# Residue replacements in a nanobody designed against a TfoX C-terminal domain protein

The target was a TfoX C-terminal domain-containing protein from Bacilli.

Target sequence: MKISQMKNLGEVNEAKLNQVGIMNSESLIRLGTEQAFLKVRDLVDDGACMNFLLALEGAIQDVPKKEITSERKTALQAFYRQVCSEK

Starting nanobody, numbered sequentially along its chain: QVQLQESGGGLVQPGGSLRLSCAASGSTSSINPMGWYRQVPGKERELVATITRTGRTEFADSARGRFTISRGNAKNTVYLQMNNLKPEDTAVYYCWSLSTGPYSTETWGQGTQVTVSS

Predicted starting complex, target first:
């Protein structure tokens, strides 16, 4: 389905993902949260934030961002700090 | 680590039905979504159907209306019911899952052959 039809993701997020070749839900899910975030940050939007990372994860899981488990959020926060400290 | 075990493939006549099963084992609490891909020799694996723990489904256009997908009570088993099978459905069918361990990772089963022929 279209990216903008997934939970947590709207047309702005869809446009950014489309610019890096991620055109639909299957492509996003296959690539995974961390790699999709990096592609968008590195090629389109170097200001991509933690909120976008959580939006990607919730979209893949089909849950609102608030329903992502604490364990998974902690892993994503560690990932985010690691990749953002490289700036 | 997650392992996927498929079953239910085989030979069937056109218009027939098959039910594929896939059981996940290992670190299964992190699995979401699960589904099925298929591969014809010389082509890339293509989506057949996926299902999330919440029950949201996606189908390839070729499968829509003929195939259904469901998850078992514990959400670690996925089933693909294939009806009105056609020769073009002949392929190796792979169970697939996305695991959200410390990093998102795909896992694939070994594949099960489905052959639709007179």
């Amino acid at each position: 389905m279209k990216i903008s039809q997934m939970k947590n993701l709207g047309e702005v997020n869809e446009a950014k993902l489309n610019q890096v070749g991620i055109m639909n839900s299957e492509s996003l899910i296959r690539l995974g949260t961390e790699q999709a975030f990096l592609k968008v940050r590195d090629l389109v939007d170097d200001g991509a934030c933690m909120n976008f990372l959580l939006a990607l994860e919730g979209a893949i899981q089909d849950v609102p961002k608030k329903e992502i488990t604490s364990e998974r959020k902690t892993a994503l926060q560690a990932f985010y700090r690691q990749v953002c400290s490289e700036k | 680590q997650v392992q996927l075990q498929e079953s239910g493939g085989g030979l069937v006549q056109p218009g027939g039905s098959l039910r594929l099963s896939c059981a996940a084992s290992g670190s299964t609490s992190s699995i979401n979504p699960m589904g099925w891909y298929r591969q014809v020799p010389g082509k890339e694996r293509e989506l057949v159907a996926t299902i999330t723990r919440t029950g949201r489904t996606e189908f390839a256009d070729s499968a829509r209306g003929r195939f259904t997908i469901s998850r078992g009570n514990a959400k670690n088993t996925v089933y693909l019911q294939m009806n009105n099978l056609k020769p073009e459905d002949t392929a190796v069918y792979y169970c697939w899952s996305l695991s959200t361990g410390p990093y998102s990772t795909e896992t694939w089963g070994q594949g099960t052959q489905v052959t639709v022929s007179s």

Every structure and effect described here was computed, not measured.

## E106M

The first design put methionine in place of CDR3 residue E106, which lay against target R30 and formed a salt bridge with it. The calculation strongly disfavored this replacement, so the starting design remained the baseline. The variant could not be placed reliably, perhaps because methionine offered glutamate's reach without its charge.

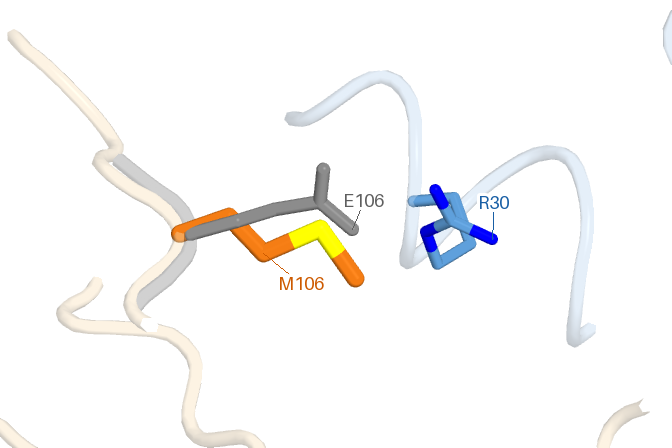
E106M laid onto the earlier design's pose, with the old side chain gray, the new one orange and target R30 blue. In every panel, a dashed line is a polar contact in that particular model; only those that persist from model to model count as bonds in the text.

## G101L

G101 in CDR3, which hydrogen-bonded to target R72 through its backbone, became leucine. Predicted affinity increased, and this design became the baseline. Leucine packed against E71 and R72 on a target helix, probably exploiting the nonpolar stems of those charged side chains. Elsewhere, binder N32 gained a hydrogen bond to target Q61, while binder Y103 lost its bond to target Q35 and its packing against F79.

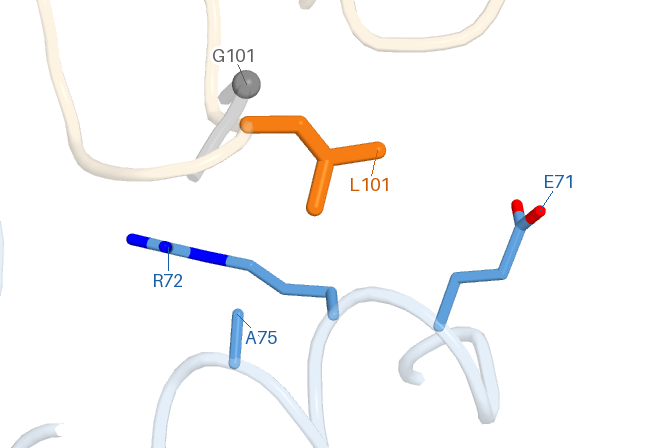
G101L beside target E71, R72 and A75.

## P102S

Serine replaced the neighboring P102, whose backbone hydrogen-bonded to target R72. Predicted affinity was essentially unchanged, and proline stayed. The backbone bond survived. Binder Y103 recovered its lost contacts while L101 lost its packing, changes that may have offset each other.

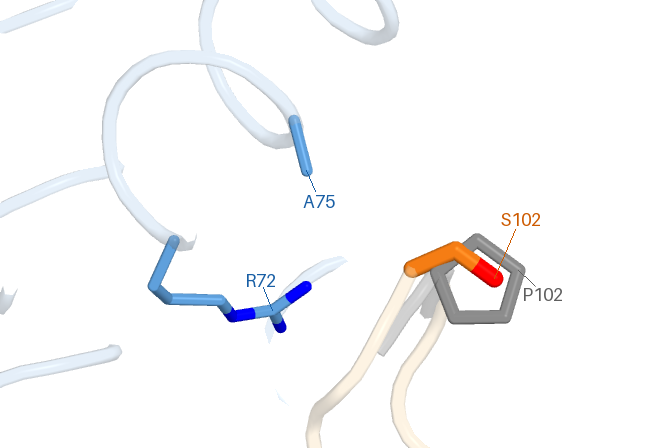
P102S near target R72 and A75.

## E58S

In CDR2, E58 hydrogen-bonded to target S25 and was changed to serine. The replacement was computed to be highly unfavorable and was dropped. No dependable binding arrangement emerged, but serine was plausibly too short to reach the same partner.

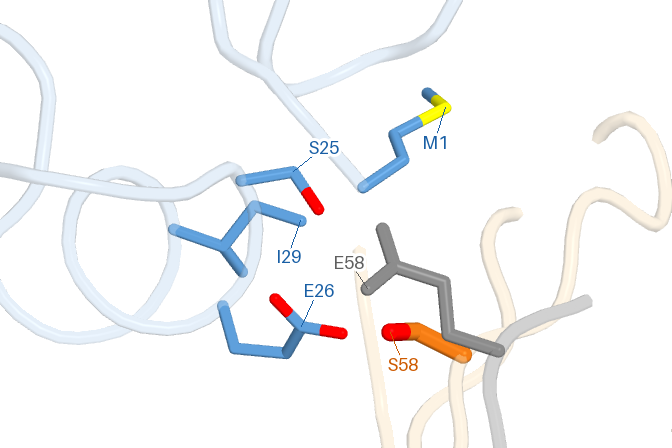
E58S with target M1, S25, E26 and I29.

## L101V

Valine replaced binder L101, which rested against target E71 and R72. Predicted affinity decreased, so leucine was retained. Valine touched the same two residues, leaving the difference unexplained by contacts alone. Its shorter, beta-branched side chain may have fitted less snugly.

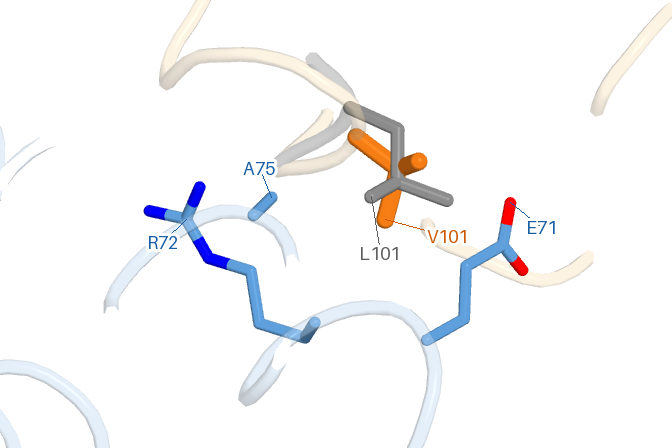
L101V next to target E71, R72 and A75.

## P102I

Binder P102, with its backbone bond to target R72, was next changed to isoleucine. The calculation showed no real preference, and the baseline stood. The bond persisted, binder Y103 again recovered its contacts, and L101 lost its packing against target R72. As with serine, side-chain identity seemed to matter little where the backbone made the contact.

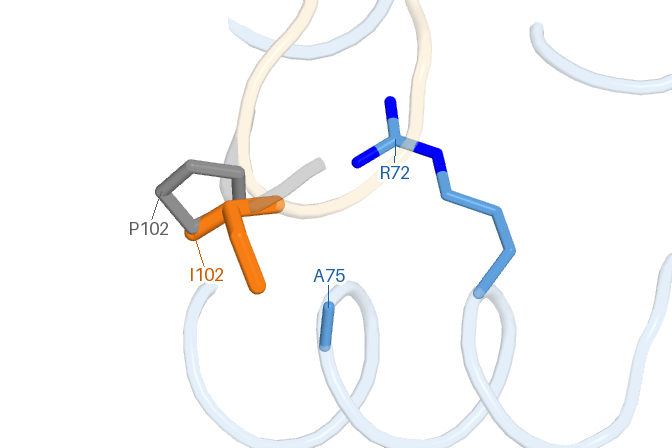
P102I with target R72 and A75.

## E58T

Threonine took the place of binder E58, the hydrogen-bond partner of target S25. This was predicted to destabilize the complex severely and was not kept. The modelled placement was uncertain. Like serine, threonine offered a hydroxyl but probably lacked the necessary length or charge.

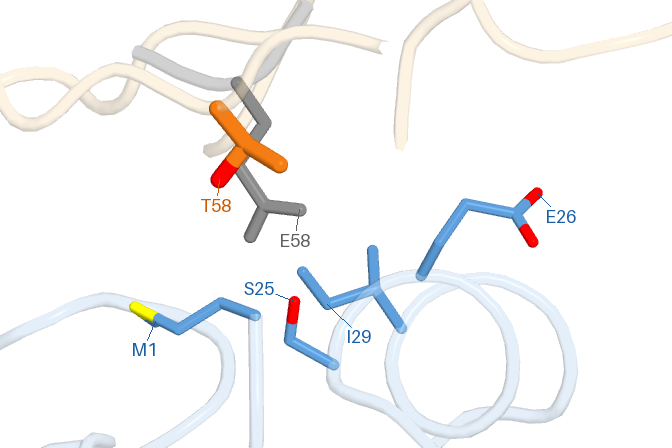
E58T near target M1, S25, E26 and I29.

## E106V

Binder E106, salt-bridged to target R30, became valine. Predicted affinity fell sharply, and glutamate stayed. There was no trustworthy structure to inspect, although a short hydrocarbon side chain could not have reproduced the charge pairing.

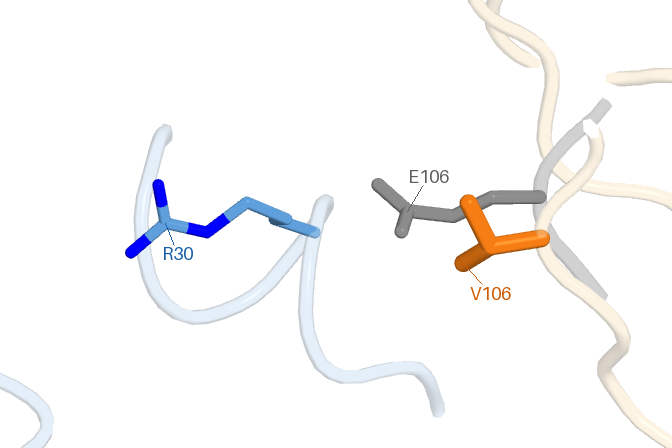
E106V and target R30.

## L101R

Arginine replaced binder L101 where it packed against target E71 and R72. The design was heavily disfavored by the calculation and set aside. Arginine formed a salt bridge with target E71, but leucine's packing disappeared, and binder N32 lost packing and a hydrogen bond with target Q61. The new charge pair apparently could not repay those losses, and repulsion from target R72 may have added to the cost.

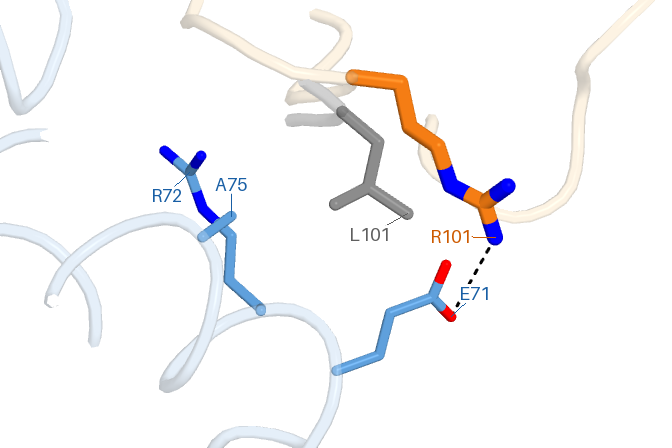
L101R alongside target E71, R72 and A75.

## N32D

CDR1 residue N32, which lay against target Q61 and hydrogen-bonded to its backbone and side chain, became aspartate. This was computed to be unfavorable, so asparagine remained. Aspartate kept the packing but bonded to Q61 only through its own backbone, and binder P102 lost its bond to target R72. The likely problem was that aspartate lacked asparagine's side-chain hydrogen-bond donor.

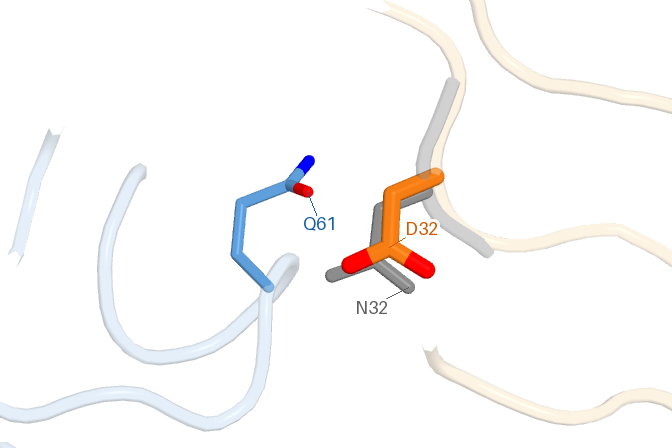
N32D beside target Q61.

## L98H

Histidine replaced L98, a CDR3 residue that only grazed target I29 and I60. The replacement was predicted to stabilize the complex and joined G101L in the baseline. Histidine packed against both isoleucines and hydrogen-bonded to the I29 backbone, suggesting that its polar ring suited a nonpolar patch with an available backbone group. Binder E58 also regained a bond to the target M1 backbone, while binder P102 lost its bond to target R72.

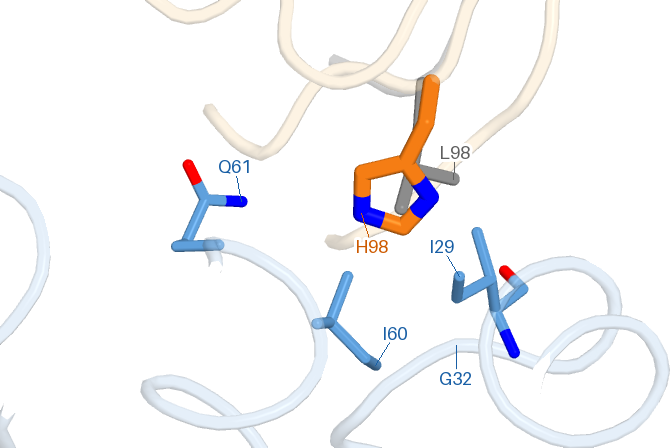
L98H among target I29, G32, I60 and Q61.

## E106M alongside L101 and H98

Methionine was tried again at binder E106, which still paired with target R30 in the updated baseline. The calculation again disfavored it strongly, and it was discarded. The binding geometry was unresolved, and the two adopted replacements apparently had not made the salt bridge dispensable.

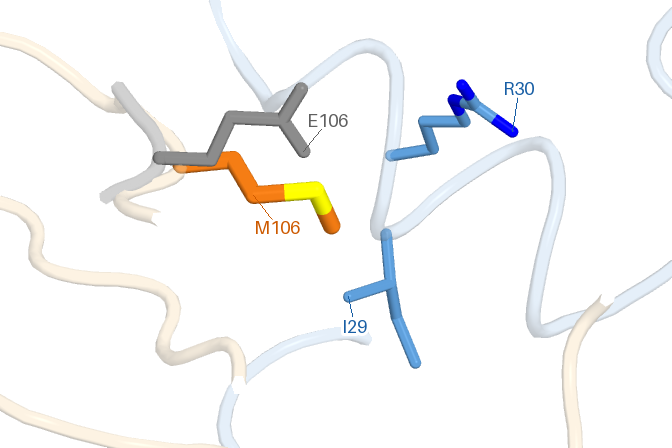
E106M with target I29 and R30.

## E58N

Binder E58, now hydrogen-bonded to both target S25 and the M1 backbone, became asparagine. A large decrease in predicted affinity left the baseline in place. Asparagine only brushed those two residues. All three replacements here were shorter and neutral, so lost reach, lost charge or both could have been responsible.

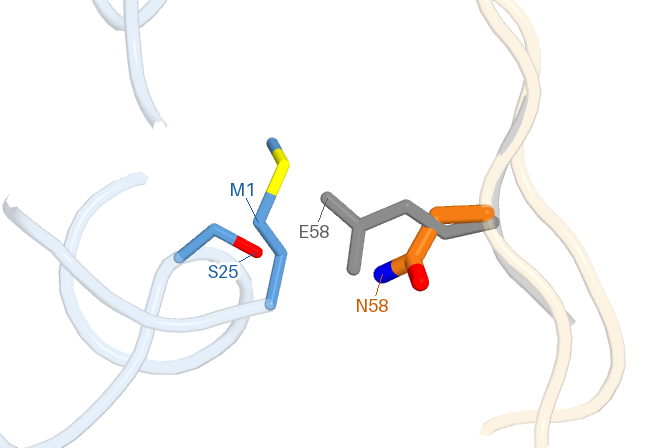
E58N near target M1 and S25.

## E106P

Proline replaced binder E106, the salt-bridge partner of target R30. This was computed to be very unfavorable and was not adopted. Proline scarcely reached R30, and other contacts shifted, with binder P33 moving from target I29 to I60. Backbone restriction may have contributed, but loss of the negative charge was common to every replacement at this position.

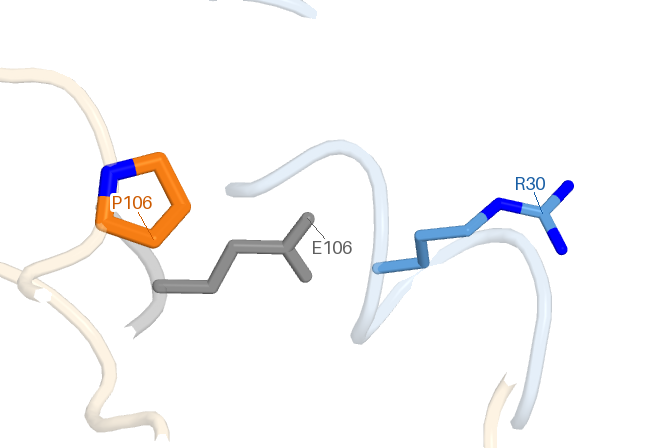
E106P with target R30.

## R56K

CDR2 residue R56, which packed against target M1 and D62 and salt-bridged to D62, became lysine. Predicted affinity held about level, and arginine was kept. Lysine preserved both packing contacts without the salt bridge, suggesting that this particular bridge mattered little when a long, positive side chain remained.

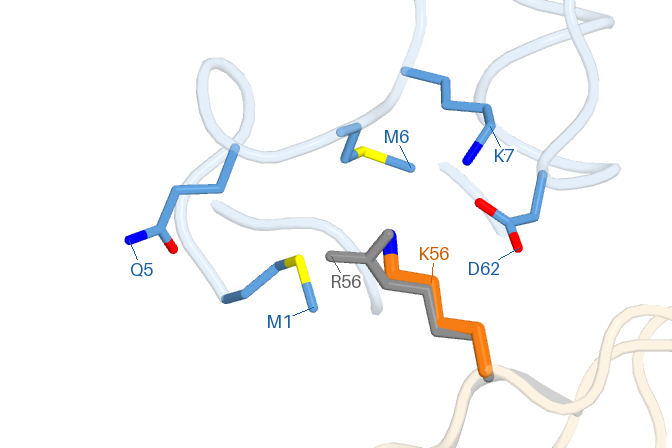
R56K among target M1, Q5, M6, K7 and D62.

## S104I

Isoleucine replaced S104 in CDR3. The serine sat against target G32 and hydrogen-bonded to the target's T33 backbone, E34 and R72, with a further bond from its own backbone to E34. The replacement was predicted to destabilize the complex greatly and was dropped. Isoleucine made no consistent target contact, and binder Y37 lost its hydrogen bond to target E26. A bulky hydrocarbon probably could neither fit this polar site nor satisfy its partners.

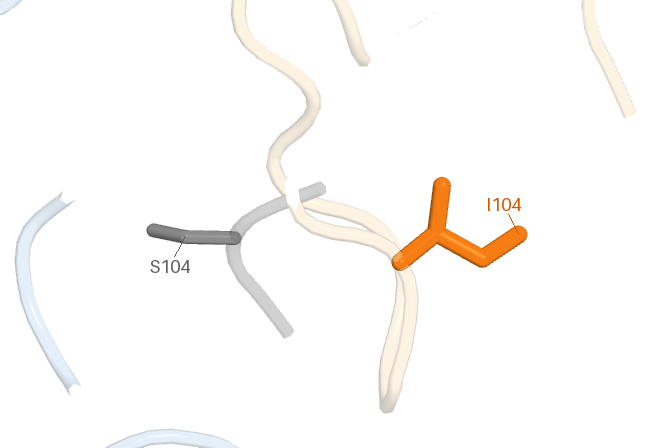
S104I with the old binder laid onto the new pose and no target residue close enough to draw.

## S104G

The same binder serine, linking target T33, E34 and R72, was changed to glycine. Predicted affinity decreased steeply, so serine stayed. Only the backbone bond to target E34 survived at this position, and binder E58 lost its bond to target M1. Because glycine added no bulk, the missing hydroxyl was the likeliest explanation shared with isoleucine.

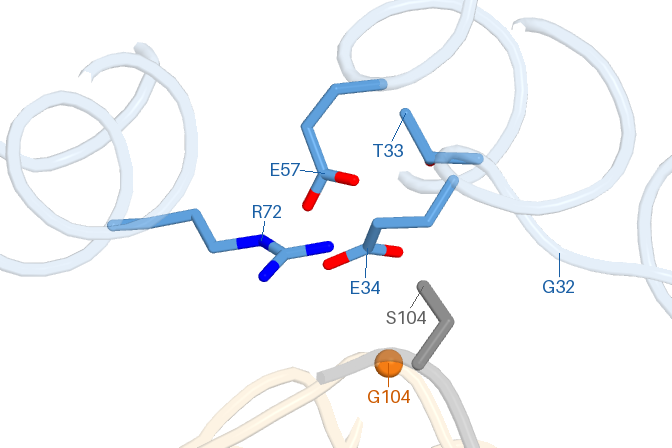
S104G with target G32, T33, E34, E57 and R72.

## N32S

Serine replaced binder N32, which held target Q61 through packing and through backbone and side-chain hydrogen bonds. The calculation strongly disfavored the design, and the baseline was retained. Only the packing remained, presumably because a short hydroxyl group could not reproduce the amide's bonding geometry.

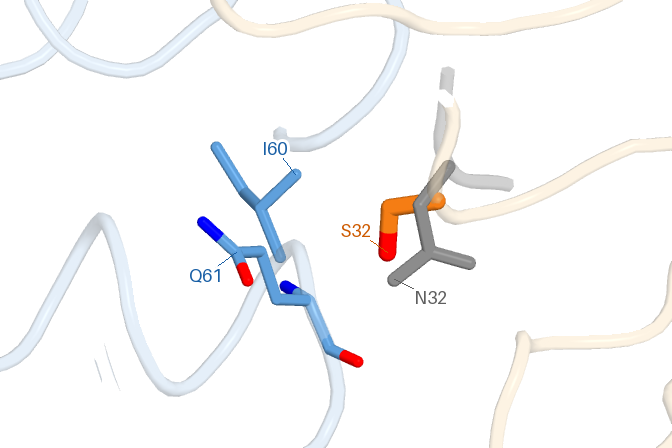
N32S near target I60 and Q61.

## N32L

Binder N32, hydrogen-bonded to target Q61, was then exchanged for the similarly sized leucine. This was computed to be highly unfavorable and was not carried forward. Leucine touched Q61 without bonding to it, although binder T52 gained a hydrogen bond to target D62. Together with aspartate and serine, this suggested that the amide itself mattered.

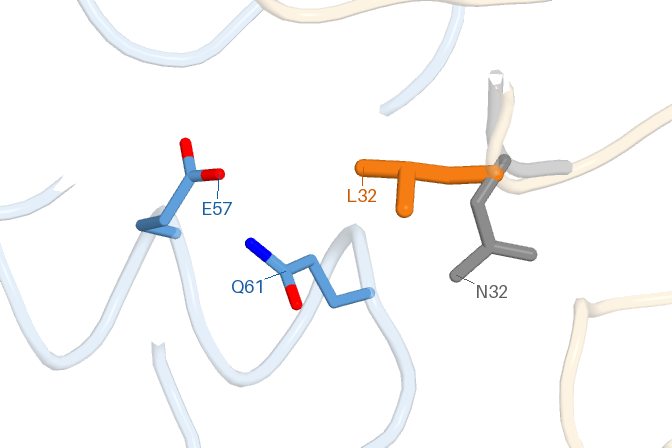
N32L with target E57 and Q61.

## The final design and what the predictions favored

The best design carried G101L and L98H, and its predicted affinity was far higher than that of the starting nanobody.

Final sequence: QVQLQESGGGLVQPGGSLRLSCAASGSTSSINPMGWYRQVPGKERELVATITRTGRTEFADSARGRFTISRGNAKNTVYLQMNNLKPEDTAVYYCWSHSTLPYSTETWGQGTQVTVSS

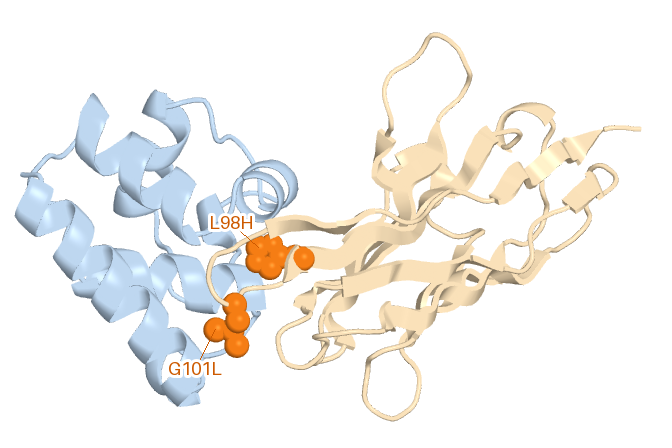
The final complex, with the target pale blue, the binder pale orange and the changed side chains, L101 and H98, as orange spheres.

The predictions favored keeping four polar anchors on the binder: an amide at N32 for target Q61, a long acidic side chain at E58 for target M1 and S25, a small hydroxyl at S104 for target T33, E34 and R72, and a negative charge at E106 for target R30. Around these, they favored histidine at binder position 98, combining packing with a bond to the target I29 backbone, and leucine at 101, lying against target E71 and R72.

Binder position 102 tolerated serine and isoleucine, and 56 tolerated lysine. Binder P33, Y37, L47, W96 and W108 covered the target helix bearing E26, I29 and R30, while binder T52 and T54 met target D62, but their preferences went untested.

The changes to avoid, according to the calculation, were neutral residues in place of either anchoring glutamate, loss of the N32 amide or S104 hydroxyl, and valine or arginine in place of L101.